The binder covered a surface of a Flavobacterium glyoxalase made up of an exposed β-strand, the neighboring strands and a partly nonpolar loop. All structures and outcomes described here were computed, and none was checked by experiment.

Target sequence: MQLDHVTIRTGDLETTKLFLIGVFDLVEKERPKMIQHIPGFWLFDGNDPIIHVIKSFGNHLDHASETIDHVGFKLENYTAFKKKLERLKIPYSLMDIEELNERRIFFRTPTGVPLEGVFNESV

Starting 68-residue minibinder: SLAAEEFMRQAEEIWFGAGSYAEANQQIKEAAKDFDEDEASDEMPDGLRLTVRREAPDPIRIIVSKAN

Structure prediction before any mutation:
């Protein structure tokens, strides 16, 4: 198991982009077509988009507008992992992304922390 | 069906309006609670196809593919 990416939510995309590029020597590259409508960007280490940044909307007092949104884990054996969540009675949802040849599983800890499994397997 | 067409219109509105694909997935799952069919699909304006499929035991699967 490897850490795949961290997703950051921020109200100031440009300031955050320049900071992360400057600190970590990352490179901005084009995102997949399916998510280009979402305000944000991805930062790459080589060919790996290890930081995802999405725009925070609304200055609502009860919203975390500047935060780590979630983390994704690079996993293998999609069917076995999905069956494990079922056996453990953990709610989940699924997304298949043909453009990336990826299968993704979204789930949460018992206290509600969002998690993502990323599987590089045929769709 | 008219129910599937209405659901897919709602799903596409969510897909293009959500702040992240994870949020879109969650909101479509909530909308699907009132949807009784096993699958619905539509071609989106950007030339991709959005498919929402009901999976046993209870999750939905969102599939983004090329429109043919």
């Amino acid at each position: 198991m490897q850490l795949d990416h961290v997703t950051i939510r921020t109200g100031d995309l440009e300031t955050t982009k320049l900071f992360l590029i400057g600190v970590f020597d990352l490179v901005e590259k084009e995102r997949p077509k399916m998510i280009q409508h979402i305000p944000g960007f991805w930062l790459f280490d080589g060919n790996d988009p290890i930081i995802h940044v999405i725009k925070s909307f609304g200055n609502h007092l009860d919203h975390a507008s500047e935060t780590i949104d979630h983390v994704g884990f690079k996993l293998e054996n999609y069917t076995a992992f999905k069956k494990k969540l079922e056996r453990l009675k953990i709610p989940y949802s699924l997304m298949d992304i043909e453009e990336l040849n990826e299968r993704r599983i979204f789930f949460r800890t018992p206290t509600g922390v969002p998690l993502e499994g990323v599987f590089n397997e045929s769709v | 069906s008219l129910a599937a067409e209405e659901f897919m219109r709602q799903a596409e509105e969510i897909w293009f309006g959500a702040g992240s694909y994870a949020e879109a997935n969650q909101q479509i799952k909530e909308a699907a609670k009132d949807f009784d069919e096993d699958e619905a699909s539509d071609e989106m304006p950007d030339g991709l196809r959005l498919t929402v499929r009901r999976e046993a035991p209870d999750p939905i699967r969102i599939i983004v593919s090329k429109a043919n």

The binder's third strand paired with the target backbone at Leu94, Asp96 and Glu98. Its first two helices lay against target Met34, Ile35, His37, Met95 and Phe106. Each step edited the template, meaning the best design up to that point.

## Step 1: positions 16 and 21

F16Y and Y21W altered binder Phe16, which rested on target His37, and Tyr21, which contacted target Ile35, Met95, Arg104 and Phe106 and hydrogen-bonded to Arg104 and Glu116. With both introduced, the predicted affinity rose, and they entered the template. Tyr16 stayed on His37. Trp21 gave up the hydrogen bonds and Phe106 but reached target Met34 and Ile97. The indole may suit this nonpolar patch, although neither edit was tested alone.

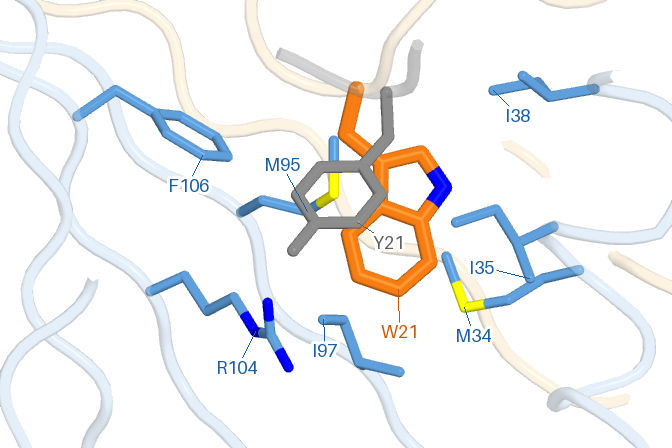
Y21W among target Met34, Ile35, Met95, Ile97 and Arg104, with the old side chain gray, the new one orange and target residues blue. Each close-up shows one of several predicted models, with close polar atoms joined by dashes; the text follows the consensus of the predictions, so the two can differ.

## Step 2: positions 59 and 62

P59F and I62V changed third-strand Pro59, which touched target Tyr92, and Ile62, which touched target Met95 and paired with Leu94 and Asp96. According to the prediction, this variant bound far worse than the template. Both new residues kept those contacts, but binder Ile60 lost its backbone hydrogen bond to target Leu94. The bulky phenylalanine may have disturbed the end of the pairing.

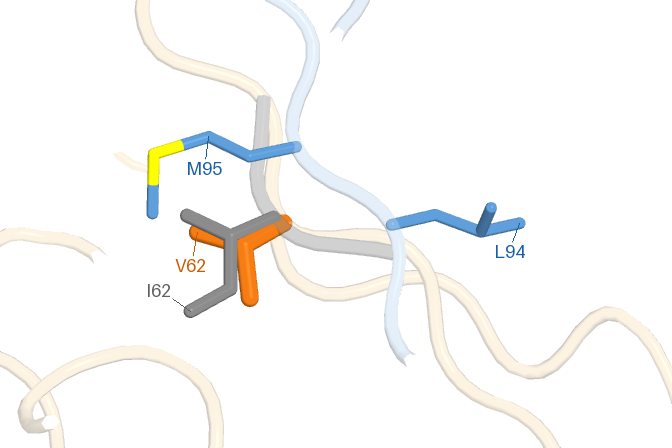
I62V beside target Leu94 and Met95.

## Step 3: positions 22 and 64

A22E and V64Y replaced second-helix Ala22, against target Phe106, and third-strand Val64, against target Met34. The computed effect on binding was strongly unfavorable. Glu22 gained a salt bridge to target Arg108, and Tyr64 added Met95 while keeping its backbone pairing. These gains did not explain the decline; one of the larger side chains may have fitted poorly.

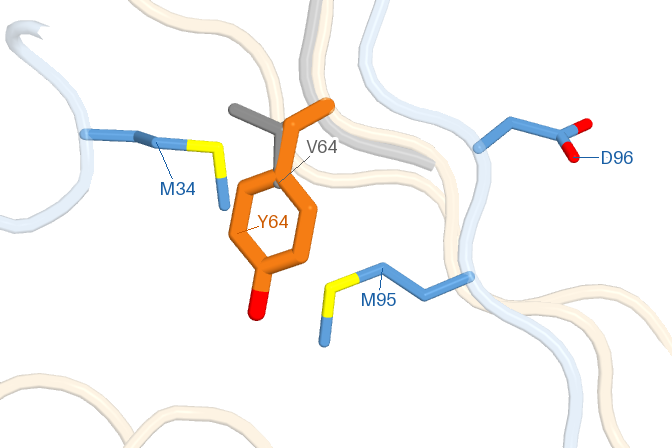
V64Y with target Met34, Met95 and Asp96.

## Step 4: positions 59, 60 and 62

P59V, I60V and I62V changed the binder proline on target Tyr92 and the two isoleucines paired with target Leu94. With the three valines in place, the modelled affinity rose, and all were carried forward. Val59 touched both Tyr92 and Leu94, and the backbone pairing held, although Val62 lost Met95. Valine favors β-structure and may have steadied the strand. I62V was thus tolerable, pointing to P59F as the likelier problem in step 2.

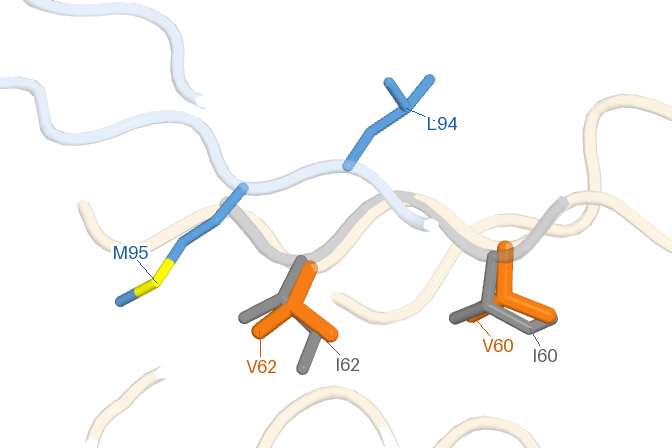
I62V and I60V alongside target Leu94 and Met95.

## Step 5: positions 60 and 61

V60E and R61Q replaced binder Val60, paired with target Leu94, and Arg61, which lay on Leu94, hydrogen-bonded to target Tyr78 and formed a salt bridge with Asp96. The variant was predicted to bind far worse than the template. Glu60 lost the pairing, and Gln61 hydrogen-bonded to Asp96 but no longer reached Tyr78. The weakened pairing and the missing charge could both have contributed.

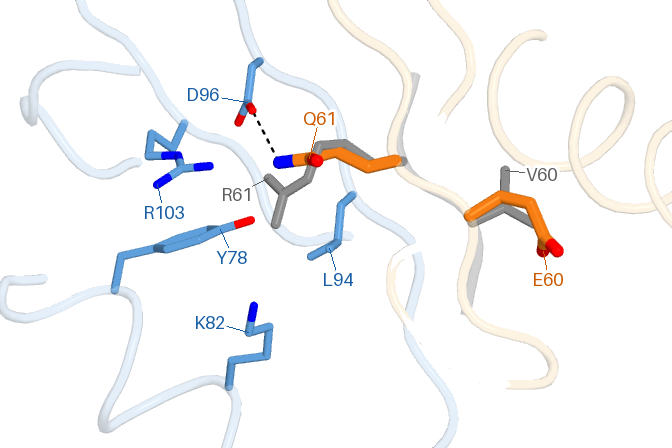
R61Q and V60E near target Tyr78, Leu94 and Asp96.

## Step 6: positions 58 and 61

D58E and R61D altered binder loop residue Asp58, which only grazed target Tyr92, and Arg61, the partner of target Tyr78 and Asp96. Their predicted effect was highly unfavorable for binding. Glu58 made no lasting contact, while Asp61 lost both polar interactions and placed a negative charge beside Asp96. That reversal was the probable cause.

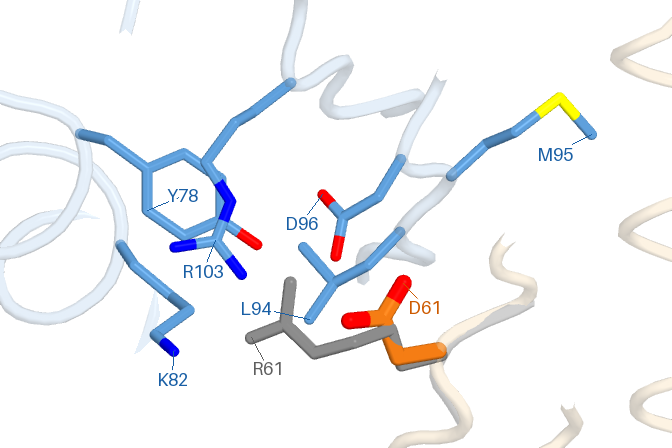
R61D with target Tyr78, Leu94, Asp96 and Arg103.

## Step 7: positions 16, 21 and 46

Y16R, W21S and D46G replaced binder Tyr16 on target His37, Trp21 in the nonpolar patch, and loop residue Asp46, whose backbone hydrogen-bonded to target Lys33. With these introduced, the computed affinity held about steady, and the template was retained. Arg16 and Gly46 made only marginal contact, and Ser21 touched just Met95. The lost contacts did not account for this tolerance, which suggested that neither aromatic ring was essential.

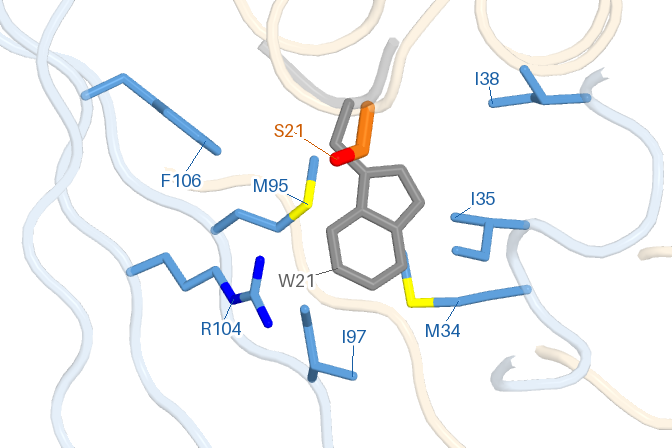
W21S facing target Met34, Ile35, Met95, Ile97 and Arg104.

## Step 8: positions 20, 22 and 48

S20V, A22F and L48M changed binder Ser20, a loop residue at the interface margin, Ala22 on target Phe106, and second-strand Leu48 on target Met34. According to the prediction, the variant bound much like the template, which was kept. Val20 met target Ile54, Phe22 spread over target residues 106 to 108 and Pro114, and Met48 stayed on Met34. Extra packing here apparently brought no net benefit.

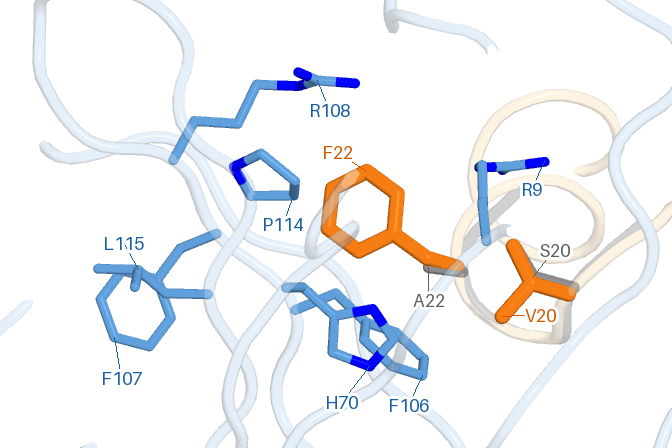
A22F and S20V with target Arg9, Phe106, Arg108 and Pro114.

## Step 9: positions 19, 20 and 66

G19L, S20I and K66N replaced binder Gly19 and Ser20, both in slight contact with target Ile38 and Ile54, and Lys66, whose backbone hydrogen-bonded to target Glu98. The modelled effect on binding was unfavorable. Leu19 reached target Phe57, Ile20 met Ile54 and Asp69, and Asn66 bonded to Lys33 instead of Glu98. Binder Lys29 also lost its hydrogen bond to the target Tyr92 backbone. Those losses, or strain from replacing a loop glycine, may have outweighed the new packing.

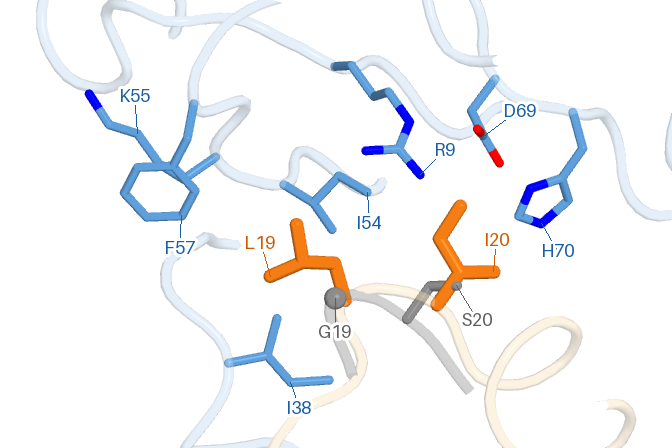
S20I and G19L near target Ile54, Phe57 and Asp69.

## Step 10: positions 23 and 66

E23R and K66A changed second-helix Glu23, salt-bridged to target Arg9, and third-strand Lys66, bonded to target Glu98. With both introduced, the predicted affinity was essentially unchanged, and neither was adopted. Arg23 lay near the like-charged Arg9 but found a salt bridge to target Asp62 and a hydrogen bond to target His63, which plausibly compensated. Ala66 kept the Glu98 bond, which required only backbone.

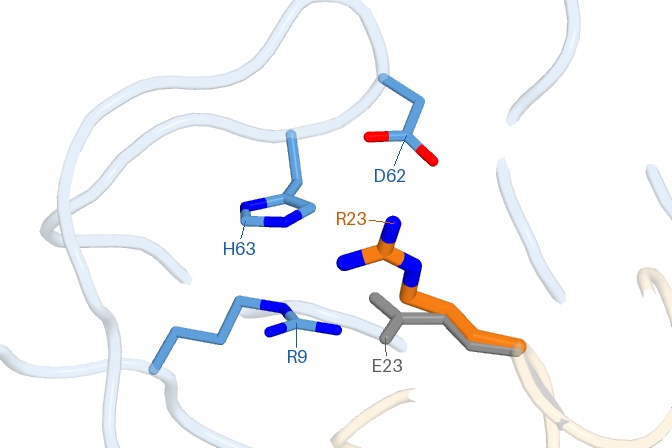
E23R with target Arg9, Asp62 and His63.

## Step 11: positions 22 and 35

A22G and F35L altered binder Ala22, on target Phe106, and Phe35, a loop residue without sustained target contact. The variant was predicted to bind better and became the template. Gly22 scarcely met Phe106, and Leu35 remained off the interface. The contacts offered no clear explanation; a small adjustment within the binder was possible.

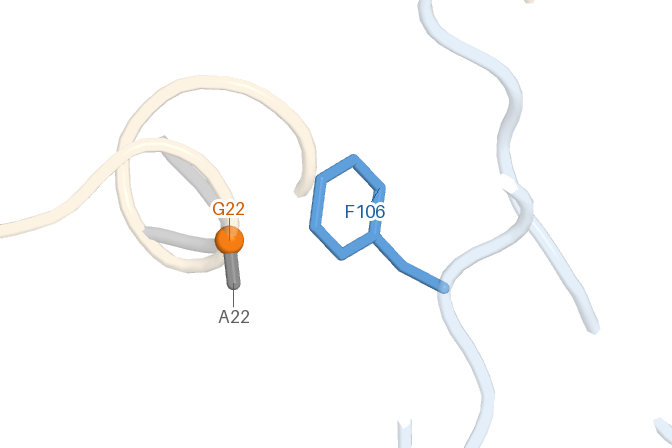
A22G next to target Phe106.

## Step 12: positions 23 and 61

E23R and R61F replaced the binder residues that formed salt bridges to target Arg9 and Asp96, respectively. The computed effect was severely unfavorable for binding. No reliable bound arrangement emerged, so contacts could not be assigned. Since E23R had been tolerated in step 10, the likelier cause was Phe61, which could supply neither the charge nor the hydrogen bond of arginine.

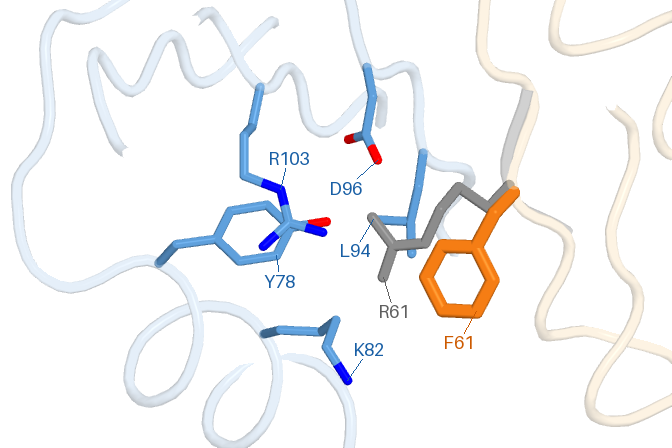
R61F, laid onto the template's pose, near target Tyr78, Leu94 and Asp96.

## Step 13: positions 19, 59 and 61

G19V, V59L and R61I changed binder Gly19 at the margin, Val59 on target Tyr92, and Arg61 between target Tyr78 and Asp96. With these introduced, the modelled affinity fell sharply. Val19 touched target Phe57 and Leu59 added Leu94, but binder Val60 lost its pairing. Ile61 packed against Leu94 and Asp96 without polar bonds, suggesting that packing alone could not replace arginine, although the other edits may have shared the cost.

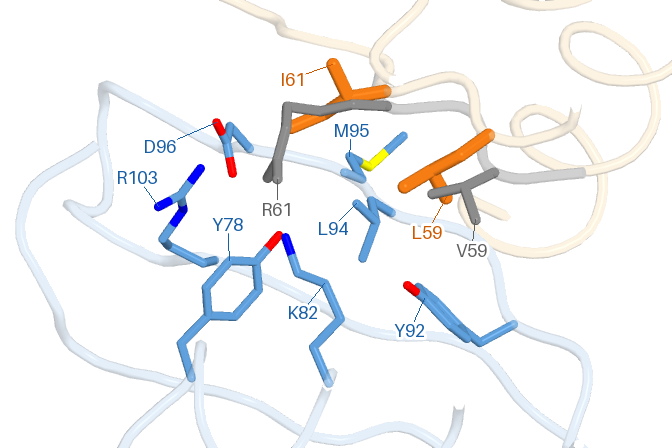
R61I and V59L with target Tyr78, Tyr92, Leu94 and Asp96.

## Step 14: positions 26, 29 and 59

Q26E, K29R and V59M replaced second-helix Gln26 and Lys29, hydrogen-bonded to target Arg108 and the Tyr92 backbone, and Val59 on Tyr92. According to the prediction, the variant bound worse than the template. Glu26 formed a salt bridge with Arg108, Arg29 kept the hydrogen bond, and Met59 added Leu94. Binder Val60 again lost its pairing, as position 60 had beside Phe59 and Leu59, which implicated the larger neighbor.

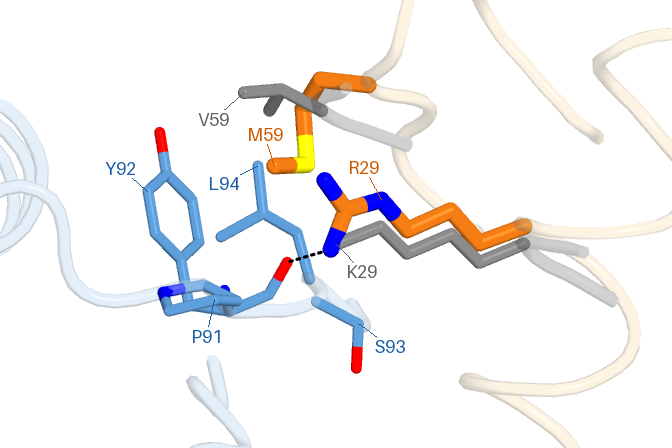
K29R and V59M beside target Tyr92, Ser93 and Leu94.

## Step 15: positions 61, 64 and 65

R61E, V64F and S65D changed third-strand Arg61, bridged to target Asp96, Val64 on target Met34 and Ile97, and Ser65 against target Glu98. The predicted effect on binding was strongly unfavorable. Glu61 gained a salt bridge to target Arg103 but lost Tyr78 and lay near Asp96, while Asp65 sat against Glu98. Phe64 exchanged Ile97 for Met95. Repulsion from the acidic target strand probably contributed.

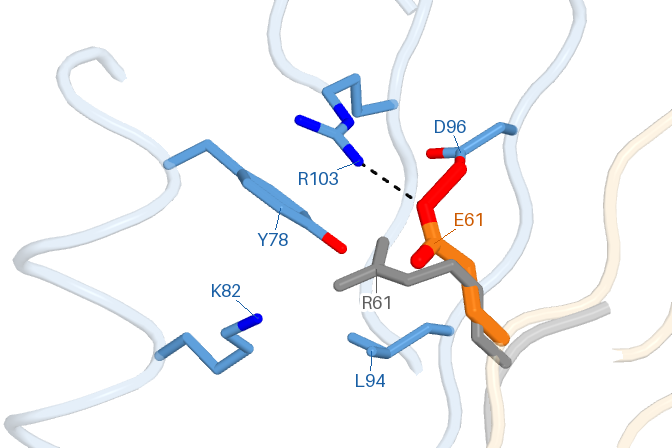
R61E among target Tyr78, Lys82, Asp96 and Arg103.

## Step 16: positions 59 and 62

V59Y and V62R replaced binder Val59, on target Tyr92, and Val62, paired with target Leu94 and Asp96. With both introduced, the computed affinity fell steeply, and the binder could not be placed with confidence. A large ring at the strand's end and a long charged side chain in its middle may each have hindered pairing.

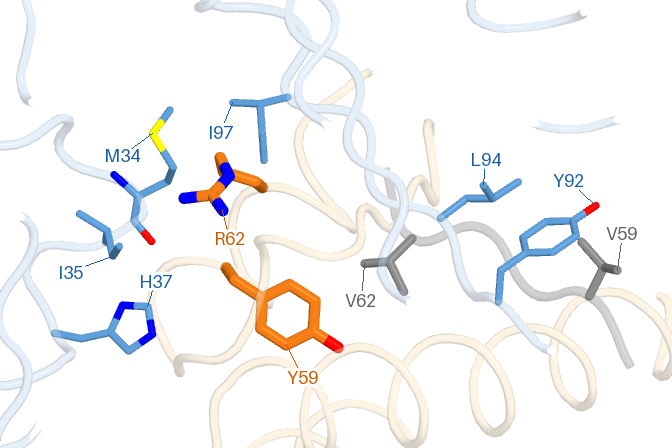
V62R and V59Y, laid onto the template's pose, near target Met34, Tyr92, Leu94 and Ile97.

## Final design and target preferences

The best design came from step 11 and carried F16Y, Y21W, A22G, F35L, P59V, I60V and I62V. It was predicted to bind far better than the starting design, with a confidently modelled interface.

Final sequence: SLAAEEFMRQAEEIWYGAGSWGEANQQIKEAAKDLDEDEASDEMPDGLRLTVRREAPDVVRVIVSKAN

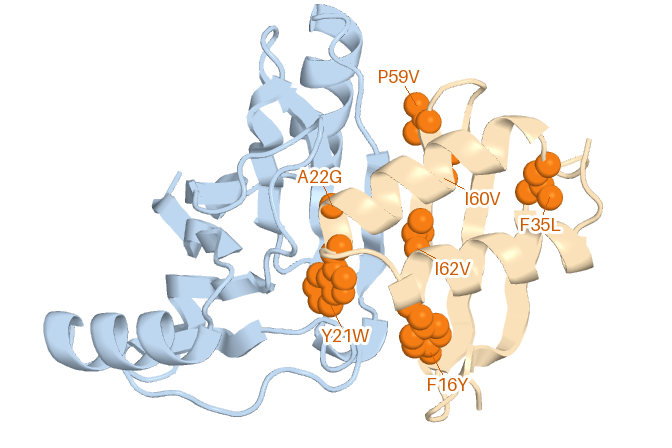
The final complex, with the target pale blue, the binder pale orange and side chains that differ from the start as orange spheres.

The predictions favored an intact strand pairing of binder positions 60, 62 and 64 with target Leu94, Asp96 and Glu98, with compact valines at those positions and at 59. They also favored arginine at 61, engaging target Tyr78 and Asp96. Every variant lacking it fared far worse, though each carried other edits.

On the helices, binder Trp15 and Tyr16 covered target His37, Trp21 occupied the nonpolar patch, and polar Asn25, Gln26 and Lys29 hydrogen-bonded to target Ser93, Arg108 and Tyr92. Positions 16, 21, 22 and 23 tolerated very different side chains in at least some combinations, and added contacts there did not reliably help.

The predictions argued against residues larger than valine at 59 and against acidic residues facing target Asp96 and Glu98. Less directly, they disfavored aromatic rings at 64, glutamate at 60 and arginine at 62.